The target is a phage gp6-like head-tail connector protein from a Chloroflexota bacterium.

Target sequence, possibly one domain of the protein: MPEFTLRENADRYLLEEITLKQLMAHVDEDIIEDFRYGERDIEESKLASALLCFFIEGTHVKEIHGHFDEETFRQEIAAHLYMKQLNGAKAATAAS

Starting nanobody, numbered sequentially like the target: EVQLVESGGGTVQPGGSLRLSCEVSGTLSVLSVLGWDRQAPGKQRELVATIINNGYTHYADSVKGRFAISRDKDKNTVYLEMNNLKPEDTAVYYCDVYDVNLGELSVDHSWGQGTQVTVSS

Co-folded model of the target and the binder:
């Protein structure tokens, strides 16, 4: 059993408790384990996939500006984790 | 070595639709990500959509709700369905393979030759 879930490690990264490299090592592990053993946790697998996509977006900016755009990467993570939750709550309220 | 062949570009009116195809040959890793980029005249290349081996998709904000990326693993082909096309979608569209090394925090690209999409009245 891993010490922290990927969700918890994403929060730790936003709190600057772990580095980008440490976060992406956890993403790497999750993707490889899903490939080897099948998707083990749908929400964790979705998060790993999102983080990989945000990382790829950051490297696109690197070709223009000469370094990885970590500020935007952090903003994308925070939006994914917290703005989606807020939007979901608004949609549910409107439907009732 | 990965080779990419795009097709399906053309000229359409605003509100029209196109479907781009990309045939991928060669060996892909589990961390390879497939996608579409575009470059309009005088603008920088931008990421449009990506799809991961497990089917997860991601889109640029400018195309969300209008474009859909998909993959046929049997044919090793990636598609981009483009709906409600707008003049600002005019660009050369490139199929892209992102070869990701998370241990090195690096991404290498393989691009095709591109296919022109023109949206004009």
């Amino acid at each position: 059993m891993p010490e922290f879930t990927l969700r918890e490690n994403a929060d730790r990264y936003l709190l600057e408790e772990i580095t980008l490299k440490q976060l992406m090592a956890h993403v790497d592990e999750d993707i490889i384990e899903d490939f080897r053993y099948g998707e083990r946790d749908i929400e964790e697998s979705k998060l790993a996939s999102a983080l990989l996509c945000f990382f790829i977006e950051g490297t696109h900016v690197k070709e223009i500006h000469g370094h990885f755009d970590e500020e935007t990467f952090r903003q994308e993570i925070a939006a994914h984790l917290y703005m989606k939750q807020l939007n979901g709550a608004k949609a549910a309220t409107a439907a009732s | 070595e990965v080779q990419l062949v795009e097709s399906g570009g053309g000229t359409v009116q605003p509100g029209g639709s196109l479907r781009l195809s990309c045939e991928v040959s060669g060996t892909l890793s589990v961390l390879s990500v497939l996608g579409w980029d575009r470059q309009a005249p005088g603008k920088q290349r931008e990421l449009v959509a990506t799809i991961i081996n497990n089917g997860y998709t991601h889109y640029a904000d400018s195309v969300k709700g209008r474009f859909a990326i998909s993959r046929d693993k049997d044919k090793n082909t990636v598609y981009l369905e483009m709906n409600n096309l707008k003049p600002e979608d005019t660009a050369v569209y490139y199929c892209d393979v992102y070869d990701v090394n998370l241990g090195e925090l690096s991404v290498d690209h393989s691009w095709g030759q591109g296919t022109q999409v023109t949206v004009s009245s």

All structures and binding effects here are computed rather than measured, and may be mistaken.

What do V33E, D96S and V100L do to the starting binder, our template? Both valines rest on target L52 and I56, while D96 has no steady partner. By the model, the mutant is less likely to bind. Binder E33 and L100 keep target L52 but lose I56, with L100 reaching F55 instead. A carboxylate beside this hydrophobic patch is probably costly, though its effect is not isolated.

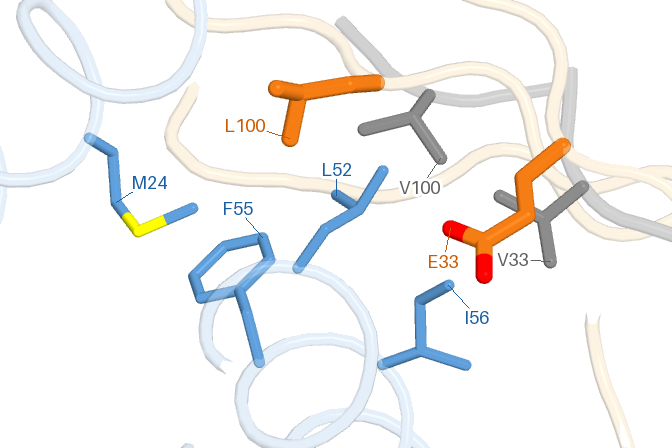
V100L and V33E near target L52, F55 and I56, with old side chains gray, new ones orange and target residues blue. Throughout, dashed lines are the polar contacts of just the one model drawn; the text follows the consensus of the predictions, so the two can differ.

How does the binder fare with Y98Q, L105S and H109R? Y98 touches target I56, L105 covers target L20, K21, M24 and F55, and H109 hydrogen-bonds to target E63. Binding becomes less likely in the model. Binder Q98 only grazes I56, and S105 retains just F55. R109 forms a salt bridge with E63 and a hydrogen bond to target T59, apparently too little to repay the lost hydrophobic packing.

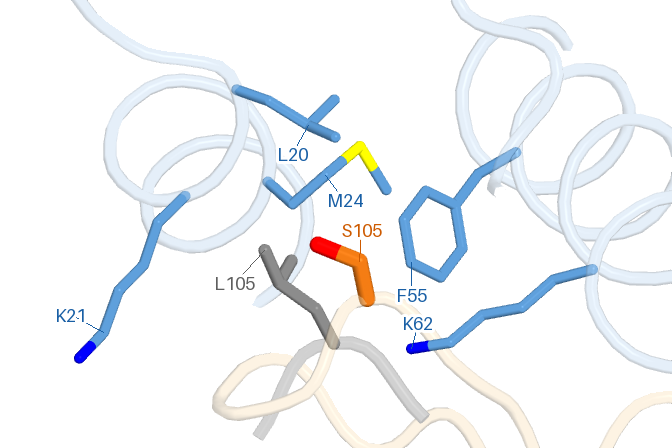
L105S beside target L20, K21, M24 and F55.

What follows from N54V, L102R and V107L? Binder N54 hydrogen-bonds to target S49, L102 lies against target M24, V27, D28, L52 and F55, and V107 meets target F55 and T59. The model rates this mutant less likely to bind. Binder V54 loses the hydrogen bond, and L107 trades F55 for target E63. R102 pairs with D28 but leaves V27, L52 and F55, suggesting that a charge poorly replaces nonpolar contact here.

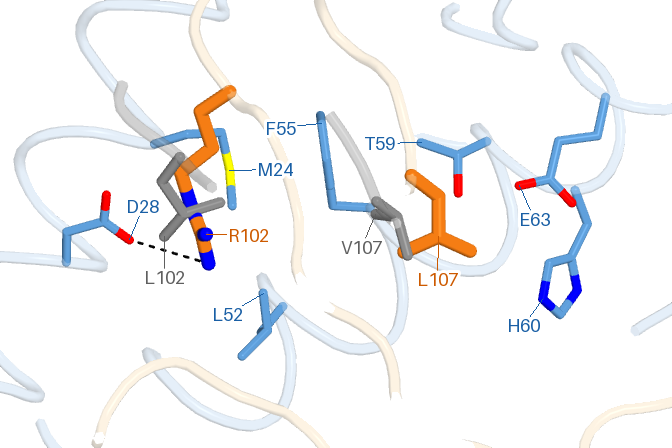
L102R and V107L among target M24, D28, L52, F55, T59 and E63.

Do L31G, Y56F and G103Y change the picture? Binder L31 contacts target I31, Y56 lies across target S49, A50 and C53, and G103 brushes target K21. The mutant is about as likely to bind, by the model, so the template stays. Binder G31 gives up I31, and Y103 still only brushes K21. F56 keeps the tyrosine's partners, which suggests the ring matters more than its hydroxyl.

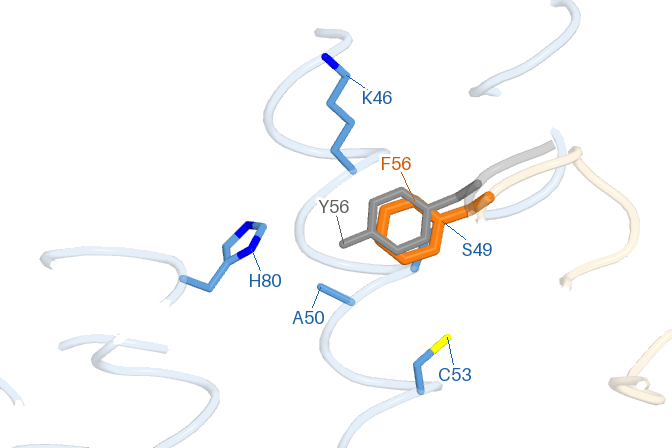
Y56F over target S49, A50 and C53.

What about V30H with Y98I, where binder V30 touches target F35 and Y98 touches target I56? The modelled chance of binding hardly moves, and neither substitution is kept. Binder H30 adds target I31 and I32 and a hydrogen bond to D28, while I98 holds I56. Framework Q44 and L47 lose their contacts, perhaps cancelling those gains.

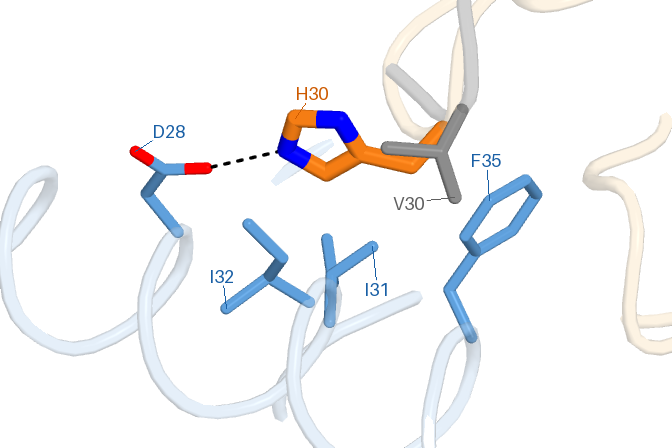
V30H beside target D28, I31, I32 and F35.

How does the model treat Y56N, Y98G and V100I? Binder Y56 covers target S49, A50 and C53, Y98 meets target I56, and V100 meets target L52 and I56. It finds the mutant far less likely to bind. No reliable placement emerges, so new contacts cannot be read. Removing both aromatic rings plausibly strips away too much packing surface.

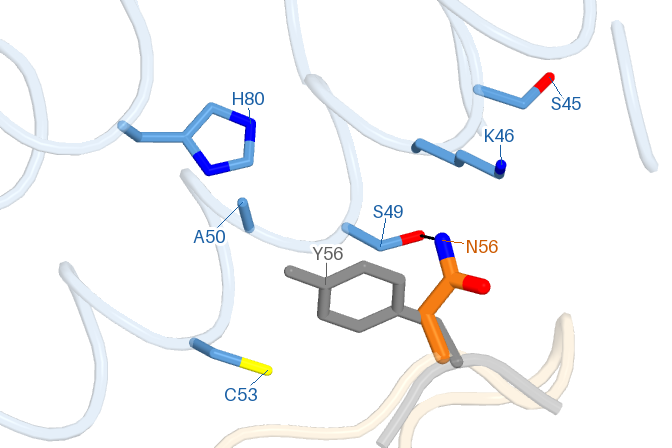
Y56N with target S49, A50, C53 and H80.

What happens with N54L, Y56Q and L105S? These replace the binder's hydrogen bond to target S49, its ring over target A50 and C53, and its leucine against target L20, K21, M24 and F55. Binding is predicted to be much less likely. The model cannot settle on a complex, possibly because both CDR2 and CDR3 lose footholds.

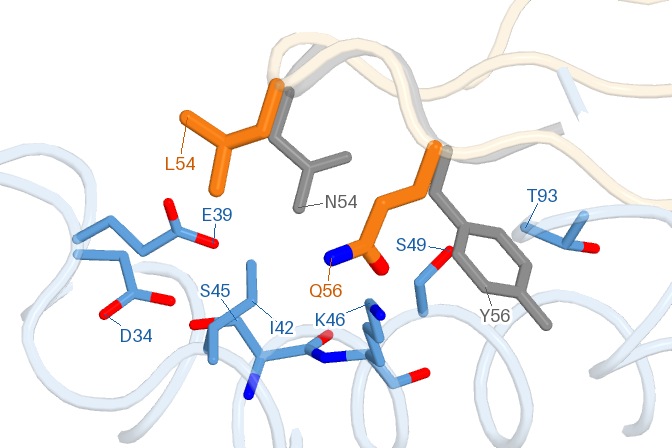
Y56Q and N54L near target E39, S45, K46 and S49.

And if the substitutions are Y98H and G103K? Binder Y98 rests on target I56, and G103 scarcely reaches target K21. This mutant is more likely to bind, by the model, and becomes the template. H98 preserves the I56 contact, which binder V107 now shares, and K103 forms a salt bridge with target D28. Adding a charge pair while keeping the hydrophobic core may explain the gain, though neither substitution is tested alone.

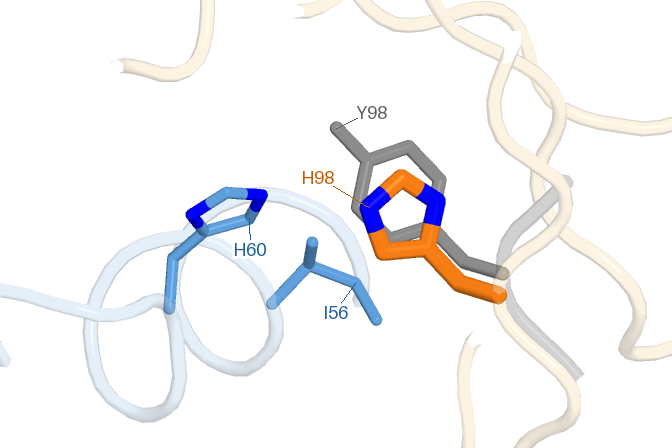
Y98H next to target I56 and H60.

What comes of N53I, Y56A and V107L? Binder N53 skims target F35, Y56 spans target S49, A50 and C53, and V107 sits on target F55, I56 and T59. The predicted likelihood of binding drops sharply. Binder I53 settles against F35, but A56 hardly reaches S49 and L107 keeps only T59. Alanine probably offers too little surface, while the longer leucine seems to fit poorly where valine sat.

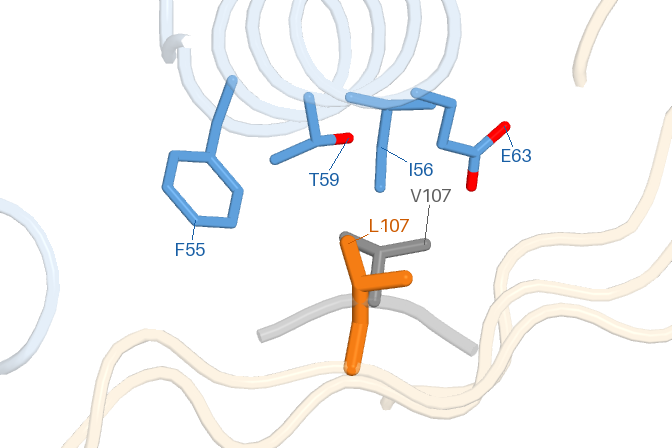
V107L beside target F55, I56, T59 and E63.

How do V30P, L31T and V100P play out? In the template, these binder residues touch target F35, I31 and L52, respectively. The model judges the mutant more likely to bind, and all three substitutions carry forward. P30 adds target I32 to F35, T31 keeps I31, and P100 shifts to target I56. Binder K103 now leans on target A25. The prolines may steady CDR1 and CDR3 while supplying nonpolar surface, but the contacts alone cannot show that.

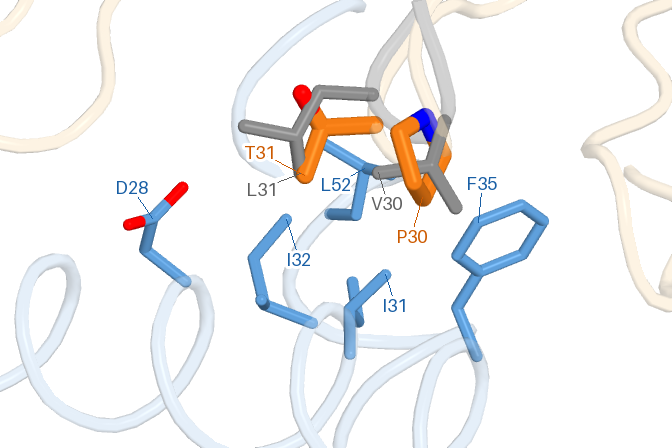
V30P and L31T near target I31, I32 and F35.

Where do Y56L and V107Y lead? Binder Y56 lies on target S49, A50 and C53, and V107 on target F55, I56 and T59. By the model, they make binding far less likely. Binder L56 retains only S49. Y107 hydrogen-bonds to target E63 but abandons F55 and I56. Hydrophobicity alone seems insufficient: position 56 appears to need a flat ring, and 107 a compact side chain.

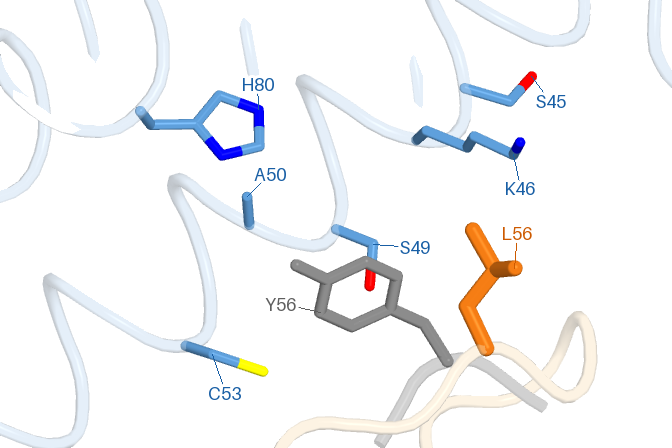
Y56L over target S49, A50 and C53.

What is the effect of V33A, E104R and L105K? Binder V33 contacts target L52 and I56, E104 grazes target K21, and L105 covers target L20, K21, M24 and F55. The mutant comes out much less likely to bind in the model. Binder A33 barely reaches I56, R104 and K105 find no steady partner, and L102 loses target D28 and L52. Lost hydrophobic contact is the likely cause, perhaps compounded by positive charges near K21.

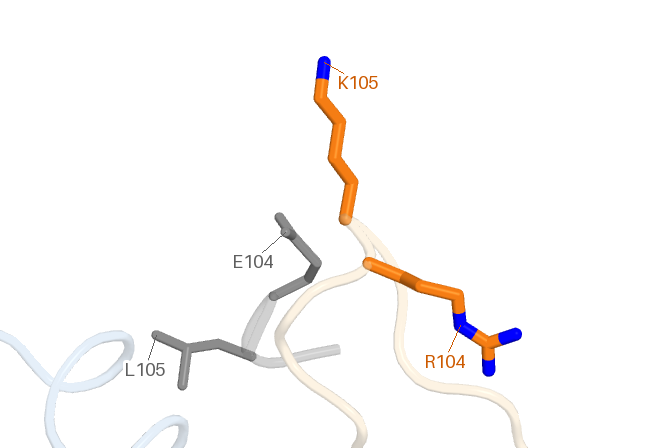
L105K and E104R, with the old binder laid onto the new pose and no target residue near enough to draw.

How about the conservative pair L102I and K103R? Binder L102 touches target M24, D28, L52 and F55, and K103 touches target A25. The modelled chance of binding falls steeply. Binder I102 keeps M24 and D28 but loses L52 and F55, while R103 makes a backbone hydrogen bond with target K21. Isoleucine branches nearer the backbone than leucine and may not reach as deep, although the arginine could also contribute.

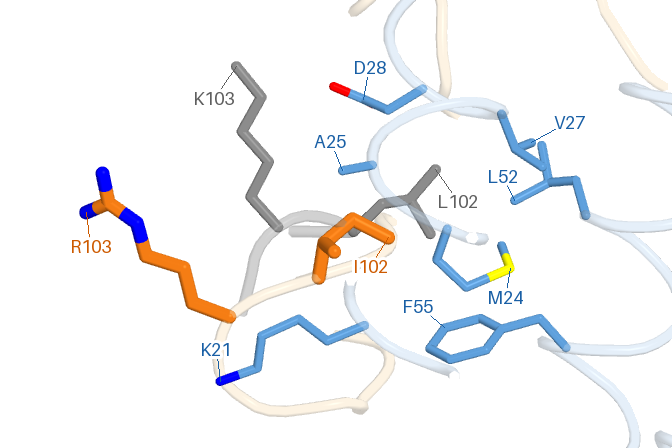
L102I and K103R among target K21, M24, D28, L52 and F55.

What results from N54D, E104G and H109K? Binder N54 and H109 hydrogen-bond to target S49 and E63, respectively, and E104 brushes target K21. The model makes this mutant far less likely to bind. Binder D54 keeps the S49 bond, G104 has no steady partner, and K109 only skims target H60 and E63. These changes hardly explain so large a fall; the new charge at 54 or a looser CDR3 might contribute.

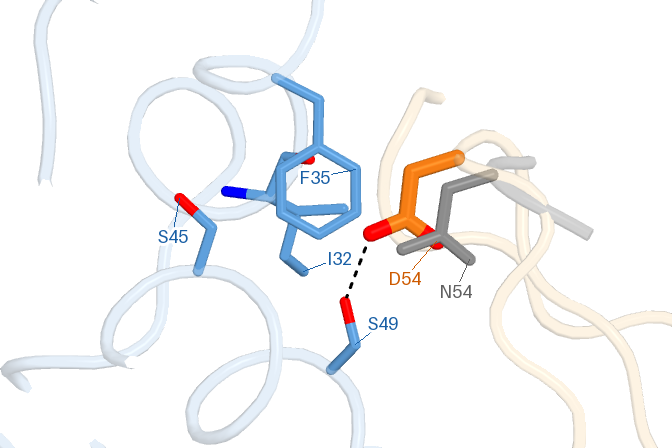
N54D near target S45 and S49.

What if N54D comes with L102N and K103D? Binder N54 bonds to target S49, L102 nestles against target M24, D28, L52 and F55, and K103 rests on target A25. Predicted binding is much less likely, with no dependable structure to inspect. Asparagine probably suits the hydrophobic site poorly, and binder D103 may repel target D28.

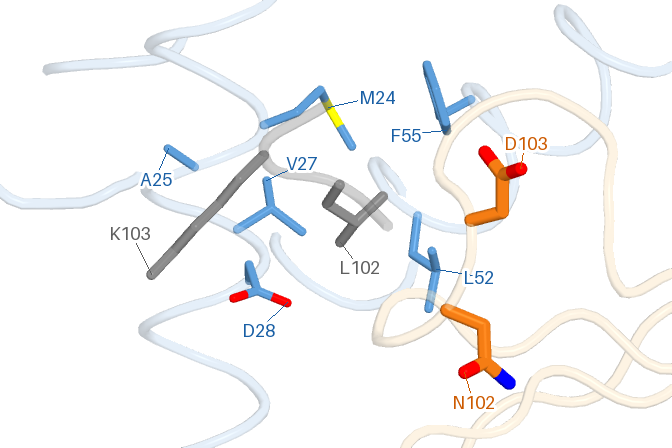
L102N and K103D, laid onto the template's pose, near target M24, D28, L52 and F55.

How do I52A, N101D and H109K compare with the template? Binder I52 touches target S49 and L52, N101 has no steady partner, and H109 hydrogen-bonds to target E63. By the model, the mutant is more likely to bind, and it becomes the template. Binder A52 only grazes the target, D101 remains unpaired, and K109 bonds to target H60. Binder N54 gains a hydrogen bond to the backbone of target S45, H58 gains one to target E76, and Y56 reaches target H80. The smaller alanine may let CDR2 settle more closely. H109K also appeared in a much poorer mutant, so its own contribution is unclear.

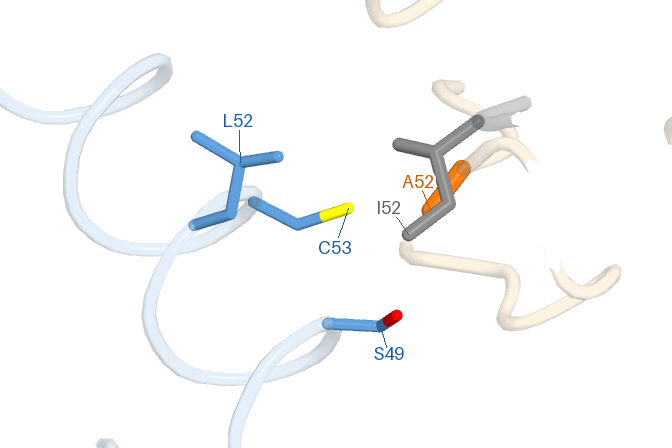
I52A beside target S49, L52 and C53.

Do N53M and D99E matter, given that neither binder residue has a steady target contact? The model sees about the same likelihood of binding, and the template stands. Neither replacement finds a partner, which probably explains the indifference.

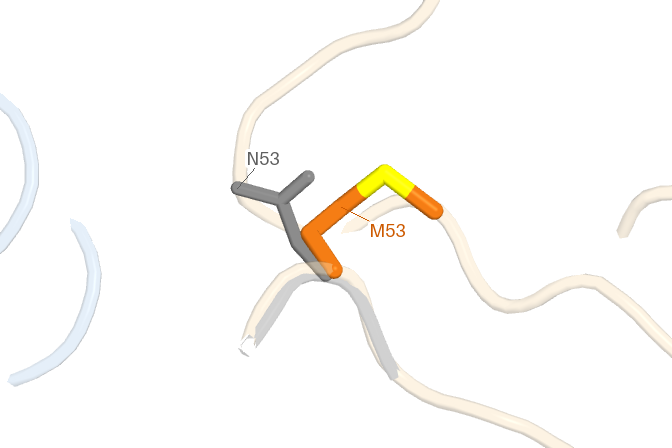
N53M, with no target residue close enough to draw.

The best design carries V30P, L31T, I52A, Y98H, V100P, N101D, G103K and H109K. By the model, it is far more likely to bind than the start, and its interface is confidently predicted.

Its sequence is: EVQLVESGGGTVQPGGSLRLSCEVSGTLSPTSVLGWDRQAPGKQRELVATIANNGYTHYADSVKGRFAISRDKDKNTVYLEMNNLKPEDTAVYYCDVHDPDLKELSVDKSWGQGTQVTVSS

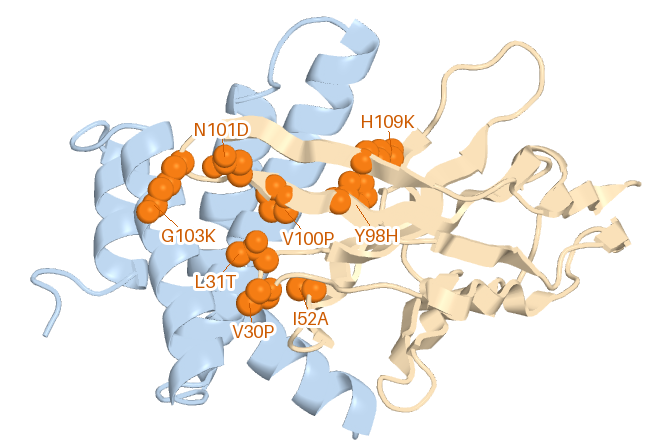
The final complex, with the target pale blue, the binder pale orange and side chains that differ from the start as orange spheres.

The predictions favor close nonpolar packing on the target's helices, especially M24, L52, F55 and I56. On the binder, that means leucines at 102 and 105 and valines at 33 and 107, supported by histidine at 98 and proline at 100. They also favor an aromatic ring at binder 56 over target S49, A50 and C53, with a small residue at 52. Binder 30 and 31, which cover target I31, I32 and F35, are more tolerant.

Around this core, the favored polar contacts join binder N54 to target S45 and S49, binder H58 to target E57 and E76, and binder K109 and the framework backbone to target H60. Lysine at binder 103 accompanies a gain, though its salt bridge does not persist.

Since the substitutions come in groups, individual preferences remain inferences. Still, the predictions argue against removing the ring at binder 56, replacing N54, enlarging V107, or putting polar or charged residues at 33, 102 or 105. Even isoleucine at 102 is suspect, and a new salt bridge or hydrogen bond is not expected to make up for lost packing in the hydrophobic core.